# Mutating a nanobody against an archaeal SRP19

The starting design is a 113-residue nanobody aimed at the signal recognition particle 19 kDa protein (SRP19) of a Candidatus Bathyarchaeota archaeon. All structures and binding effects here are computed, and none is measured.

Target sequence: MRSLCKVFTVKLPGKAIVWLVYLDANLPRRLGRKVPKSLAIEAPTLSELTEACKRLKLEFQLREDARYPRIWWGRRGYIIVDKFASKSKLLKTLALEIRRLRNEKAEYGRR

Starting nanobody: QVQLVESGGGLVQPGRSLRLSCAASGYEIKRGYMAWYRQAPGKQRELVASIIGDDITDYADSVKGRFTISRDNGKNTVYLQMNSLKPEDTAVYYCNVRPRSYWGQGTQVTVSS

Co-folded model of the target and the binder:
Amino acid sequence: MRSLCKVFTVKLPGKAIVWLVYLDANLPRRLGRKVPKSLAIEAPTLSELTEACKRLKLEFQLREDARYPRIWWGRRGYIIVDKFASKSKLLKTLALEIRRLRNEKAEYGRR
Amino acid sequence: QVQLVESGGGLVQPGRSLRLSCAASGYEIKRGYMAWYRQAPGKQRELVASIIGDDITDYADSVKGRFTISRDNGKNTVYLQMNSLKPEDTAVYYCNVRPRSYWGQGTQVTVSS
Repeated sequence: MRSLCKVFTVKLPGKAIVWLVYLDANLPRRLGRKVPKSLAIEAPTLSELTEACKRLKLEFQLREDARYPRIWWGRRGYIIVDKFASKSKLLKTLALEIRRLRNEKAEYGRR
Repeated sequence: QVQLVESGGGLVQPGRSLRLSCAASGYEIKRGYMAWYRQAPGKQRELVASIIGDDITDYADSVKGRFTISRDNGKNTVYLQMNSLKPEDTAVYYCNVRPRSYWGQGTQVTVSS
């Protein structure tokens, strides 16, 4: 029971929490987006976020069903990922990798 | 399976330069996370520089402007160019890869007159 009591208050050393809504191009910053709209992803998925982590060789844990507090009706889930840089650089890196994998899929699909 | 071999350390005078190398085998460095850490005697191991993705880099404040991390994907090797070395840079330097954090044995850098 003591480990459950600490889950809400303990920071995760060397890790960062990345909510899917942080990267969502269809949300304003006041509702949770944490990257510029120009870097954000339209309709991002947890599958894309976890694939980006795998391609970048990052350790991560997935939490699919959690709702972001301010937008309970919105996209669910977050990851716990290696904090390899400031939060801002980390989010930029993940967003750019998702864009990269989408571009690769679009090119493959033209065949 | 993963092996990391650091090299390029040595004894140098203040103000001089060294280039450290970290050759990886059993691990492809392309686009992955790679970092340099250092540990001075009696101190905690600290992050010095990191590289990920399309060469997005980060540096400890104490080395910004003096150190440069880079990589050569063809040689599967990561470098740390260390300019304007100071006695405070004296440490064992380690490279690190993810996920399952793996470390080499390190290379000694000593900056002394």

Residues are numbered sequentially along each chain, without an antibody numbering scheme.

The nanobody sits across two target helices and the neighboring loops. Its I52, in CDR2, lies against the target's L56, L58, F84 and T93, and its Y33, in CDR1, also rests on F84. Around this mostly nonpolar patch, the binder's R31, D54, D58 and R98 form salt bridges with the target's E97, R100, K89 and D82, respectively.

Each design is compared with the parent sequence, the best one so far.

## R to H at position 98

The binder's R98, in CDR3, leans on the target's D82 and pairs with its charge. Carrying H here, the binder forms a predicted interaction that roughly matches the parent's, so the parent stays.

The pose shifts, H98 settles against the target's L58 and F84, and the binder's Y33 and S50 reach the target's K89. These gains may offset the lost salt bridge and the contacts given up by the binder's Y27 and I52.

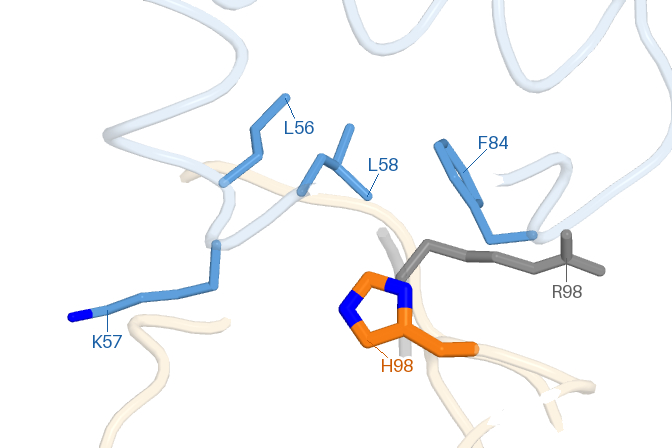
R to H at position 98 near the target's L58 and F84, with the old binder laid onto the new pose, the old side chain gray, the new one orange and target residues blue. Here and below, any dashes link polar atoms that lie close in one sampled model; the discussion ignores those that don't recur across predictions.

## R to E at position 31, Y to V at 33, I to Q at 56

The binder's R31 pairs with the target's E97, Y33 rests on F84, and I56 touches T93. The computed binding call for these three mutations is a large loss.

No reliable pose emerges, so the new contacts are unknown. An acid facing the target's E97 and a missing aromatic ring are both plausible costs.

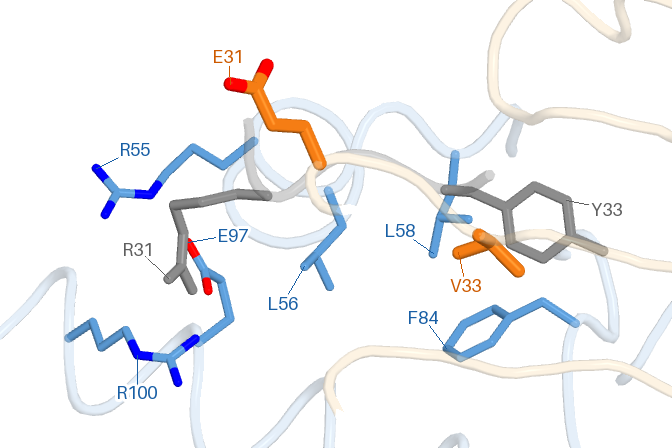
R to E at position 31 and Y to V at 33, with the target's L56, F84, E97 and R100.

## R to G at position 31, Y to D at 33

Besides their side-chain contacts, this binder pair supplies a backbone hydrogen bond, from Y33 to the backbone of the target's L56. The variant's predicted affinity sinks far below the parent's.

Its placement is uncertain. Glycine leaves no side chain at 31, and aspartate would bring charge to a greasy surface.

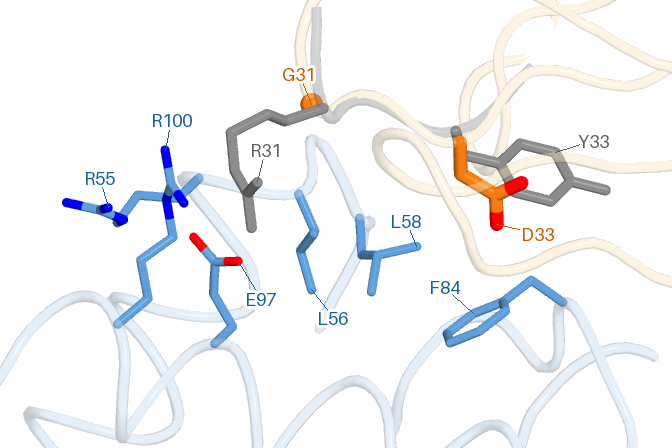
R to G at position 31 and Y to D at 33, laid onto the parent's pose near the target's L56, F84 and E97.

## G to P at position 32, T to S at 57

The binder's G32 grazes the target's L56 and K57, while T57 hydrogen-bonds through its backbone to K89. After these mutations, the binder is expected to hold on more loosely than the parent does.

The model settles on no clear pose. Proline might distort CDR1, though its effect cannot be separated from the serine's.

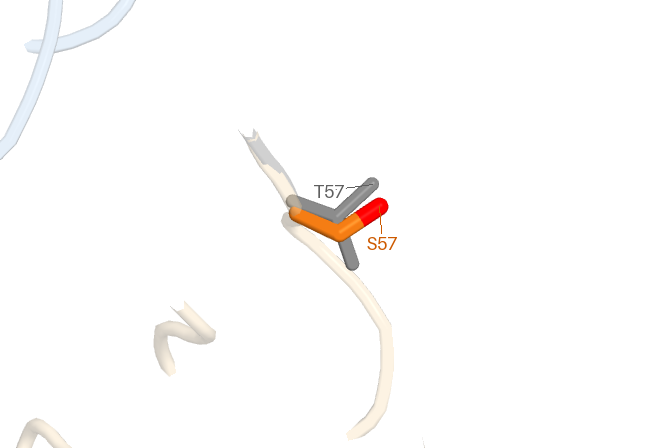
T to S at position 57, laid onto the parent's pose, with no target residue close enough to draw.

## Y to L at position 33, R to I at 98

Here the binder's ring on the target's F84 and its partner for D82 both become aliphatic. According to the structural model, this greatly decreases binding.

There is no dependable pose to inspect. Since histidine was tolerated at 98, suspicion leans toward position 33, although isoleucine could carry its own cost.

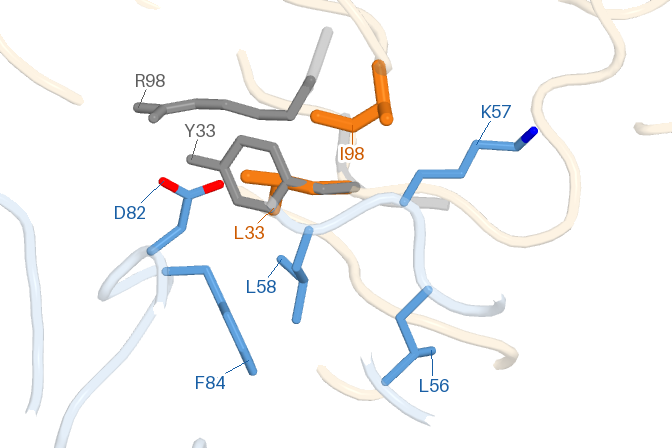
Y to L at position 33 and R to I at 98, laid onto the parent's pose near the target's L56, D82 and F84.

## D to Q at position 54

The binder's D54, in CDR2, forms a salt bridge with the target's R100. Carrying Q instead, the binder makes a weaker predicted interaction than the parent.

The complex is not confidently placed. Glutamine may give up the charge pairing without offering a useful contact in return.

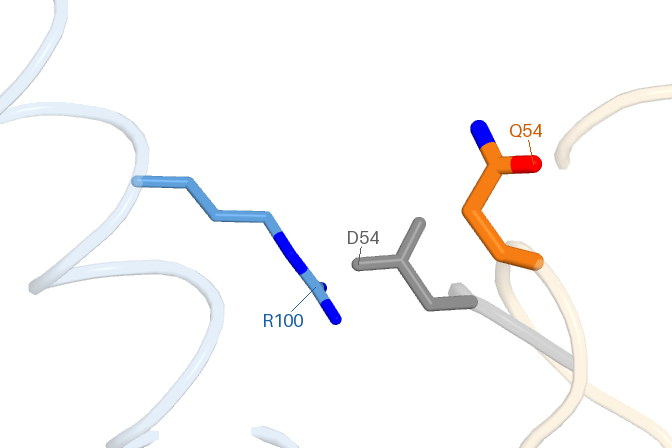
D to Q at position 54, with the target's R100.

## S to I at position 50, D to Q at 54, T to Y at 57

The binder's S50 hydrogen-bonds to the backbone of the target's F84, while D54 and T57 hold the target's R100 and K89. The modelled call for this trio is a heavy loss.

No convincing pose results. The glutamine was already unfavorable alone, and isoleucine cannot replace serine's side-chain hydrogen bond, which may add to the damage.

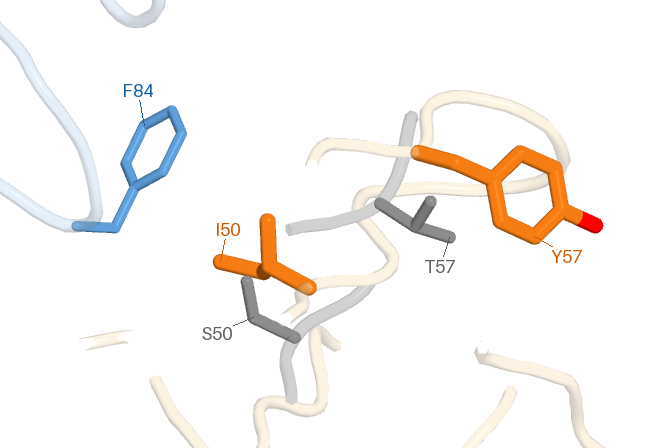
S to I at position 50 and T to Y at 57, with the target's F84.

## Y to F at position 33, I to F at 52

The binder's Y33 and I52 share the target's F84, with I52 also touching L56, L58 and T93. This variant's computed affinity falls below the parent's.

Its contacts cannot be read with confidence. A ring at 52 may crowd the patch, or the hydroxyl at 33 may matter.

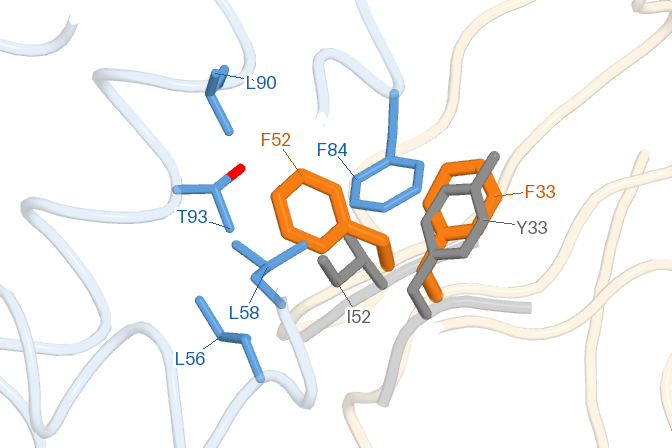
Y to F at position 33 and I to F at 52, with the target's L56, L58, F84 and T93.

## G to W at position 32

The binder's G32 only brushes the target's L56 and K57. With tryptophan there, the binder is predicted to hold on far more loosely than the parent.

The pose is unresolved. Light contact need not mean spare room, and the loop may depend on glycine's small size or backbone freedom.

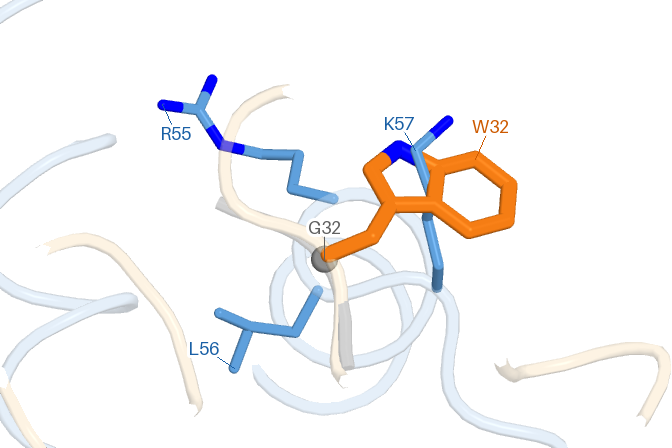
G to W at position 32, laid onto the parent's pose beside the target's R55, L56 and K57.

## R to E at position 31, D to W at 58

The binder's R31 pairs with the target's E97, and D58 pairs with K89 while touching A85. In the model, these mutations sharply decrease binding.

No trustworthy pose is found. Both salt bridges are sacrificed, which is a likely cost, but neither mutation is tested alone.

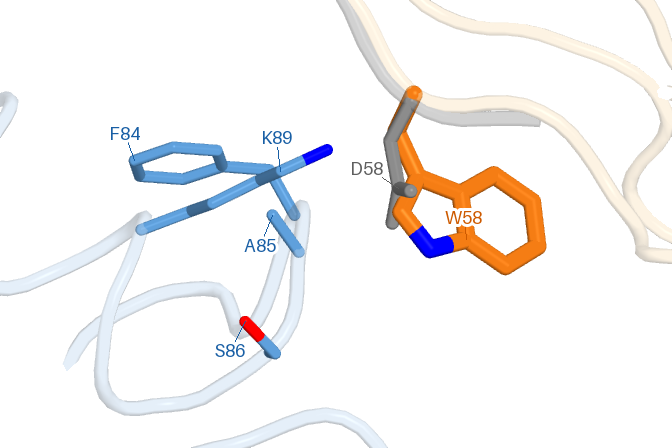
D to W at position 58, laid onto the parent's pose near the target's F84, A85 and K89.

## Y to I at position 33

This design changes only the binder's Y33, which meets the target's L56 and F84. The resulting interaction is computed to be much weaker than the parent's.

Even without a firm pose, the single mutation is informative. Isoleucine is hydrophobic, so greasiness alone seems insufficient, and tyrosine's reach and flat shape probably count.

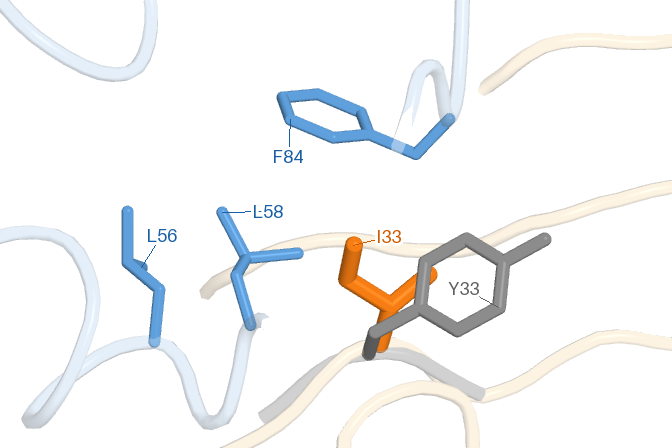
Y to I at position 33, laid onto the parent's pose by the target's L56, L58 and F84.

## I to T at position 52

The binder's I52 fills the space among the target's L56, L58, F84 and T93. The predicted call for threonine is a large loss.

The model cannot place this variant reliably. Threonine keeps the branching but is smaller and polar, so it would likely underfill this nonpolar site.

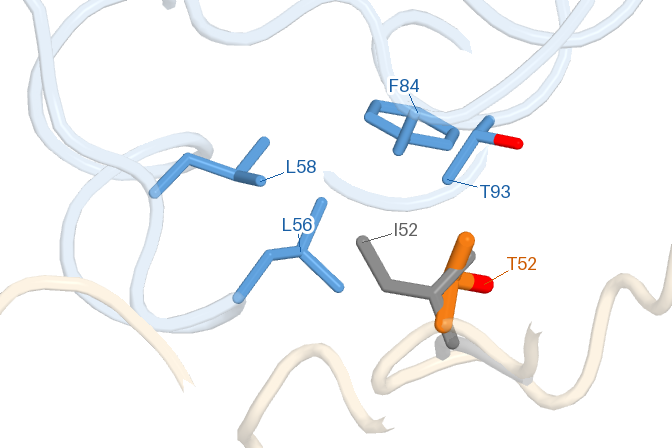
I to T at position 52, laid onto the parent's pose among the target's L56, L58, F84 and T93.

## G to E at position 53

The binder's G53 makes glancing contact with the target's L56. The glutamate variant's expected affinity drops well below the parent's.

No clear pose accompanies it. A side chain could strain the CDR2 turn or put negative charge too near the target's E97.

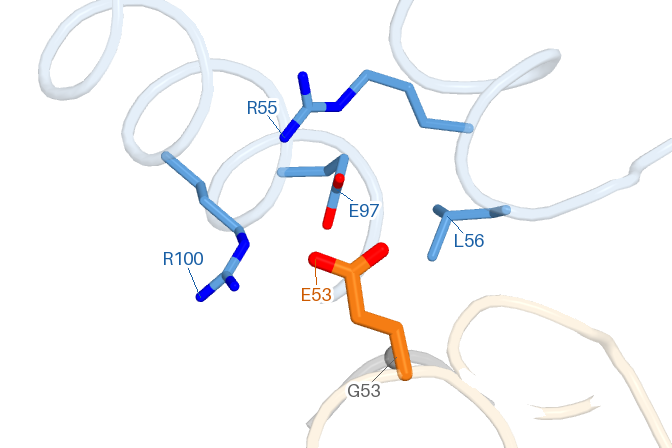
G to E at position 53, laid onto the parent's pose near the target's L56, E97 and R100.

## R to N at position 31

The binder's R31 pairs with the target's E97 and lies against R100, despite their like charges. After this mutation, the modelled hold is much looser than the parent's.

The new contacts are uncertain. Short, neutral asparagine probably supplies neither the salt bridge nor a broad surface to replace it.

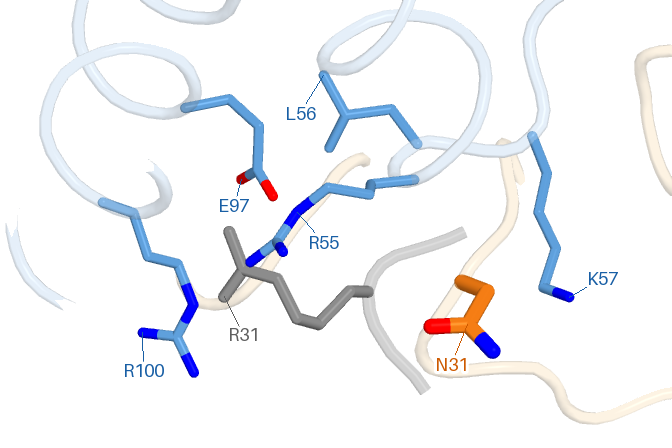
R to N at position 31, laid onto the parent's pose with the target's R55, E97 and R100.

## S to H at position 50, D to E at 58, R to S at 98

These binder residues make polar contacts with the target's F84 backbone, K89 and D82, respectively. According to the model, replacing them decreases binding severely.

With no settled pose, the cause is unclear. Glutamate keeps the charge at 58, but its extra length could still disturb the fit.

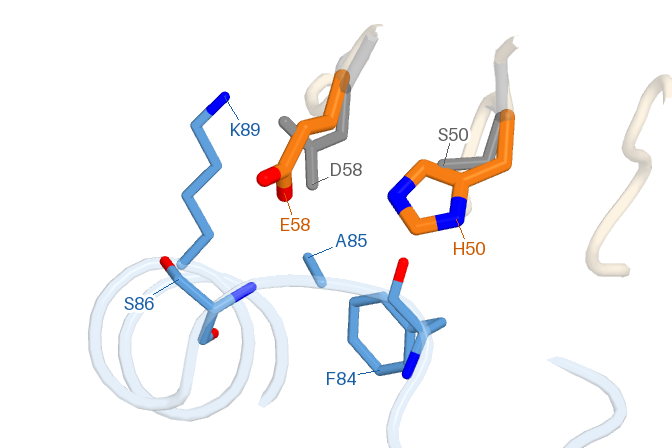
S to H at position 50 and D to E at 58, laid onto the parent's pose near the target's F84, A85 and K89.

## S to Y at position 50, T to Y at 57

The binder's S50 hydrogen-bonds to the target's F84 backbone, and the backbone of T57 bonds to K89. Carrying both tyrosines, the binder forms a stronger predicted interaction, and this design becomes the parent.

Y50 lies against the target's F84 and A85, while Y57 has no consistent contact. The binder's K30, R31 and D55 also gain polar links to the target's K57, R55 and R100, though R31 stops leaning on R100 and D58 leaves A85. A broad ring over the target's loop is a plausible benefit, but the two mutations arrive together.

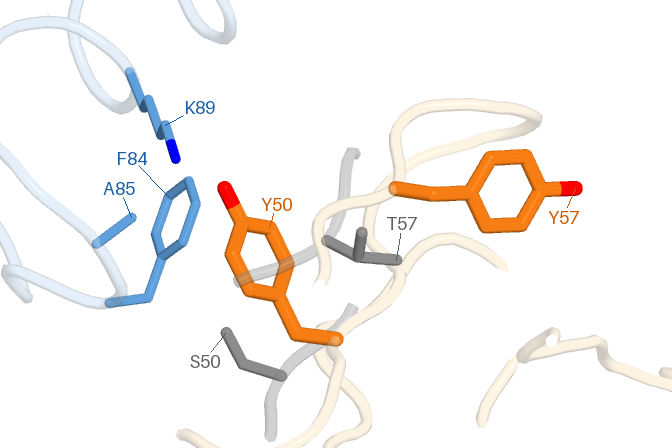
S to Y at position 50 and T to Y at 57, with the target's F84, A85 and K89.

## R to K at position 31, G to I at 32, Y to I at 33

In the new parent, the binder's R31 engages the target's E97 and R55 backbone, G32 skims L56 and K57, and Y33 rests on F84. The computed call for these mutations is a large loss.

No credible pose appears. Isoleucine at 33 and bulk at 32 were each costly before, so this says little about the lysine.

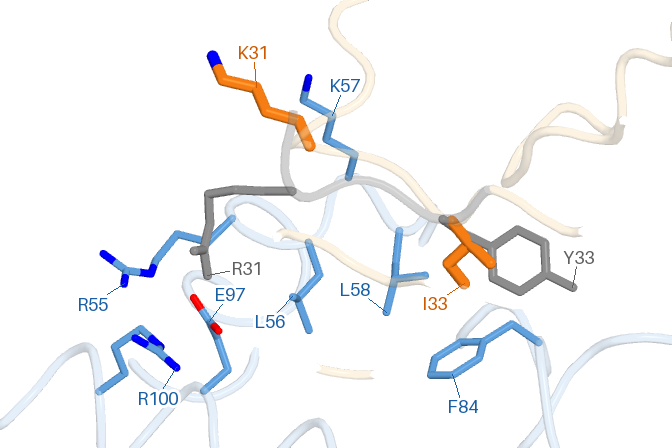
R to K at position 31 and Y to I at 33, laid onto the parent's pose near the target's R55, F84 and E97.

## R to Y at position 31, D to V at 54, P to V at 99

The binder's R31 pairs with the target's E97 but sits near the like-charged R55. Its D54 pairs with the target's R100, and P99 touches E59. The variant's predicted affinity rises above the parent's, and all three mutations are carried forward.

Y31 lightly touches the target's R55, L56 and R100, V54 rests on R100, and V99 reaches D82 and F84. The binder's R98 now meets E59 and Y33 regains its backbone bond to L56, while the links from K30 and D55 disappear.

The original salt bridges at 31 and 54 are evidently replaceable in this setting. Nonpolar contact and relief of charge repulsion may compensate, but no single mutation can take the credit.

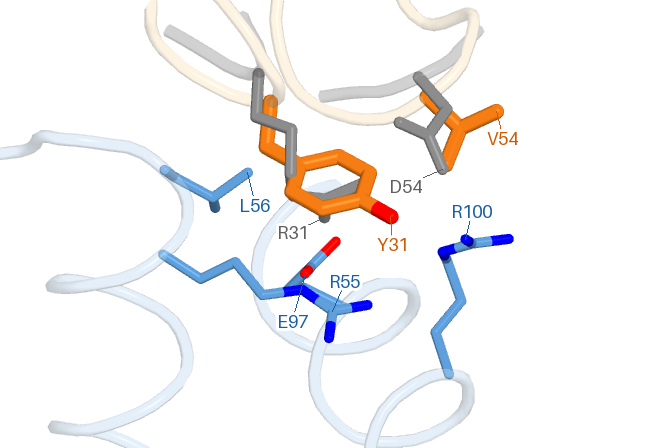
R to Y at position 31 and D to V at 54, with the target's R55, L56, E97 and R100.

## Y to T at position 57

The binder's Y57 has no lasting contact with the target, and this mutation restores the original threonine. Afterward, the binder is predicted to hold on more tightly than the parent, so the mutation is kept.

T57 makes no consistent contact either, leaving the gain unexplained at the interface. It does suggest that position 50 was the useful half of the earlier tyrosine pair.

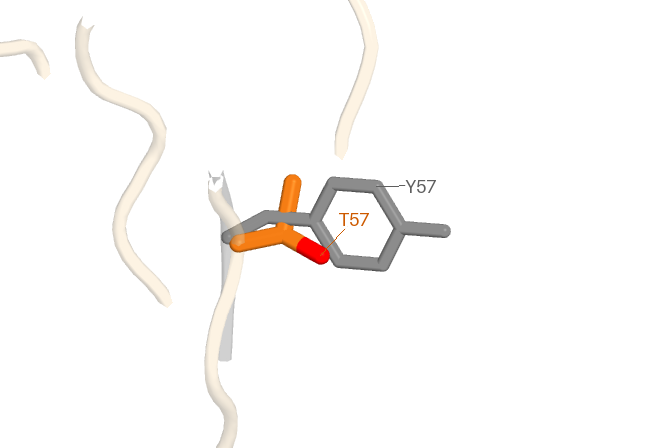
Y to T at position 57, with no target residue close enough to draw.

## The resulting design

That last design is the best overall. It differs from the start by R to Y at position 31, S to Y at 50, D to V at 54 and P to V at 99. Its predicted binding is far better than the starting design's, with moderate confidence in the interface.

Final nanobody: QVQLVESGGGLVQPGRSLRLSCAASGYEIKYGYMAWYRQAPGKQRELVAYIIGVDITDYADSVKGRFTISRDNGKNTVYLQMNSLKPEDTAVYYCNVRVRSYWGQGTQVTVSS

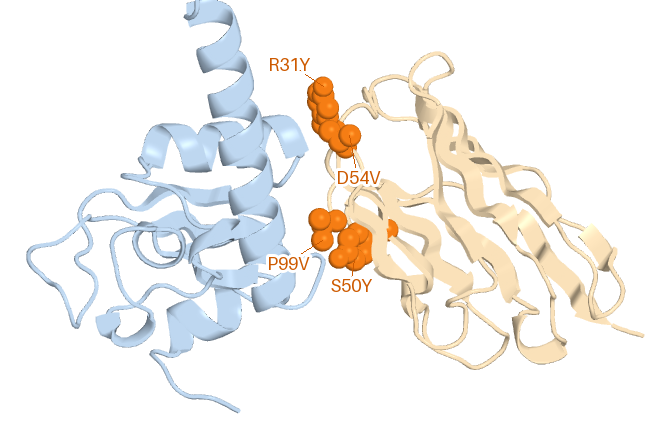
The final complex, with the target pale blue, the binder pale orange and side chains that differ from the start as orange spheres.

## What this target wants

The predictions favor close nonpolar coverage of the target's F84, supplied by the binder's Y33, Y50, I52 and V99. Tyrosine at 33 and isoleucine at 52 have the firmest support, since replacing either alone is very costly in the model. Glycine looks preferable at 32 and 53, and threonine beats tyrosine at 57.

Around that center, the favored design lays Y31 against the target's R55 and R100, with V54 also on R100. These choices and V99 are supported only as a group. The binder's Y27 and I56 cover the target's K57 and T93. Its D58 and R98 form salt bridges with K89 and E59, and its own R100 hydrogen-bonds to the target's G14 backbone.

The predictions argue against aliphatic replacements at 33, a small polar residue at 52, bulk at either glycine, and simply trading the charges at 31 or 54 for neutral amides.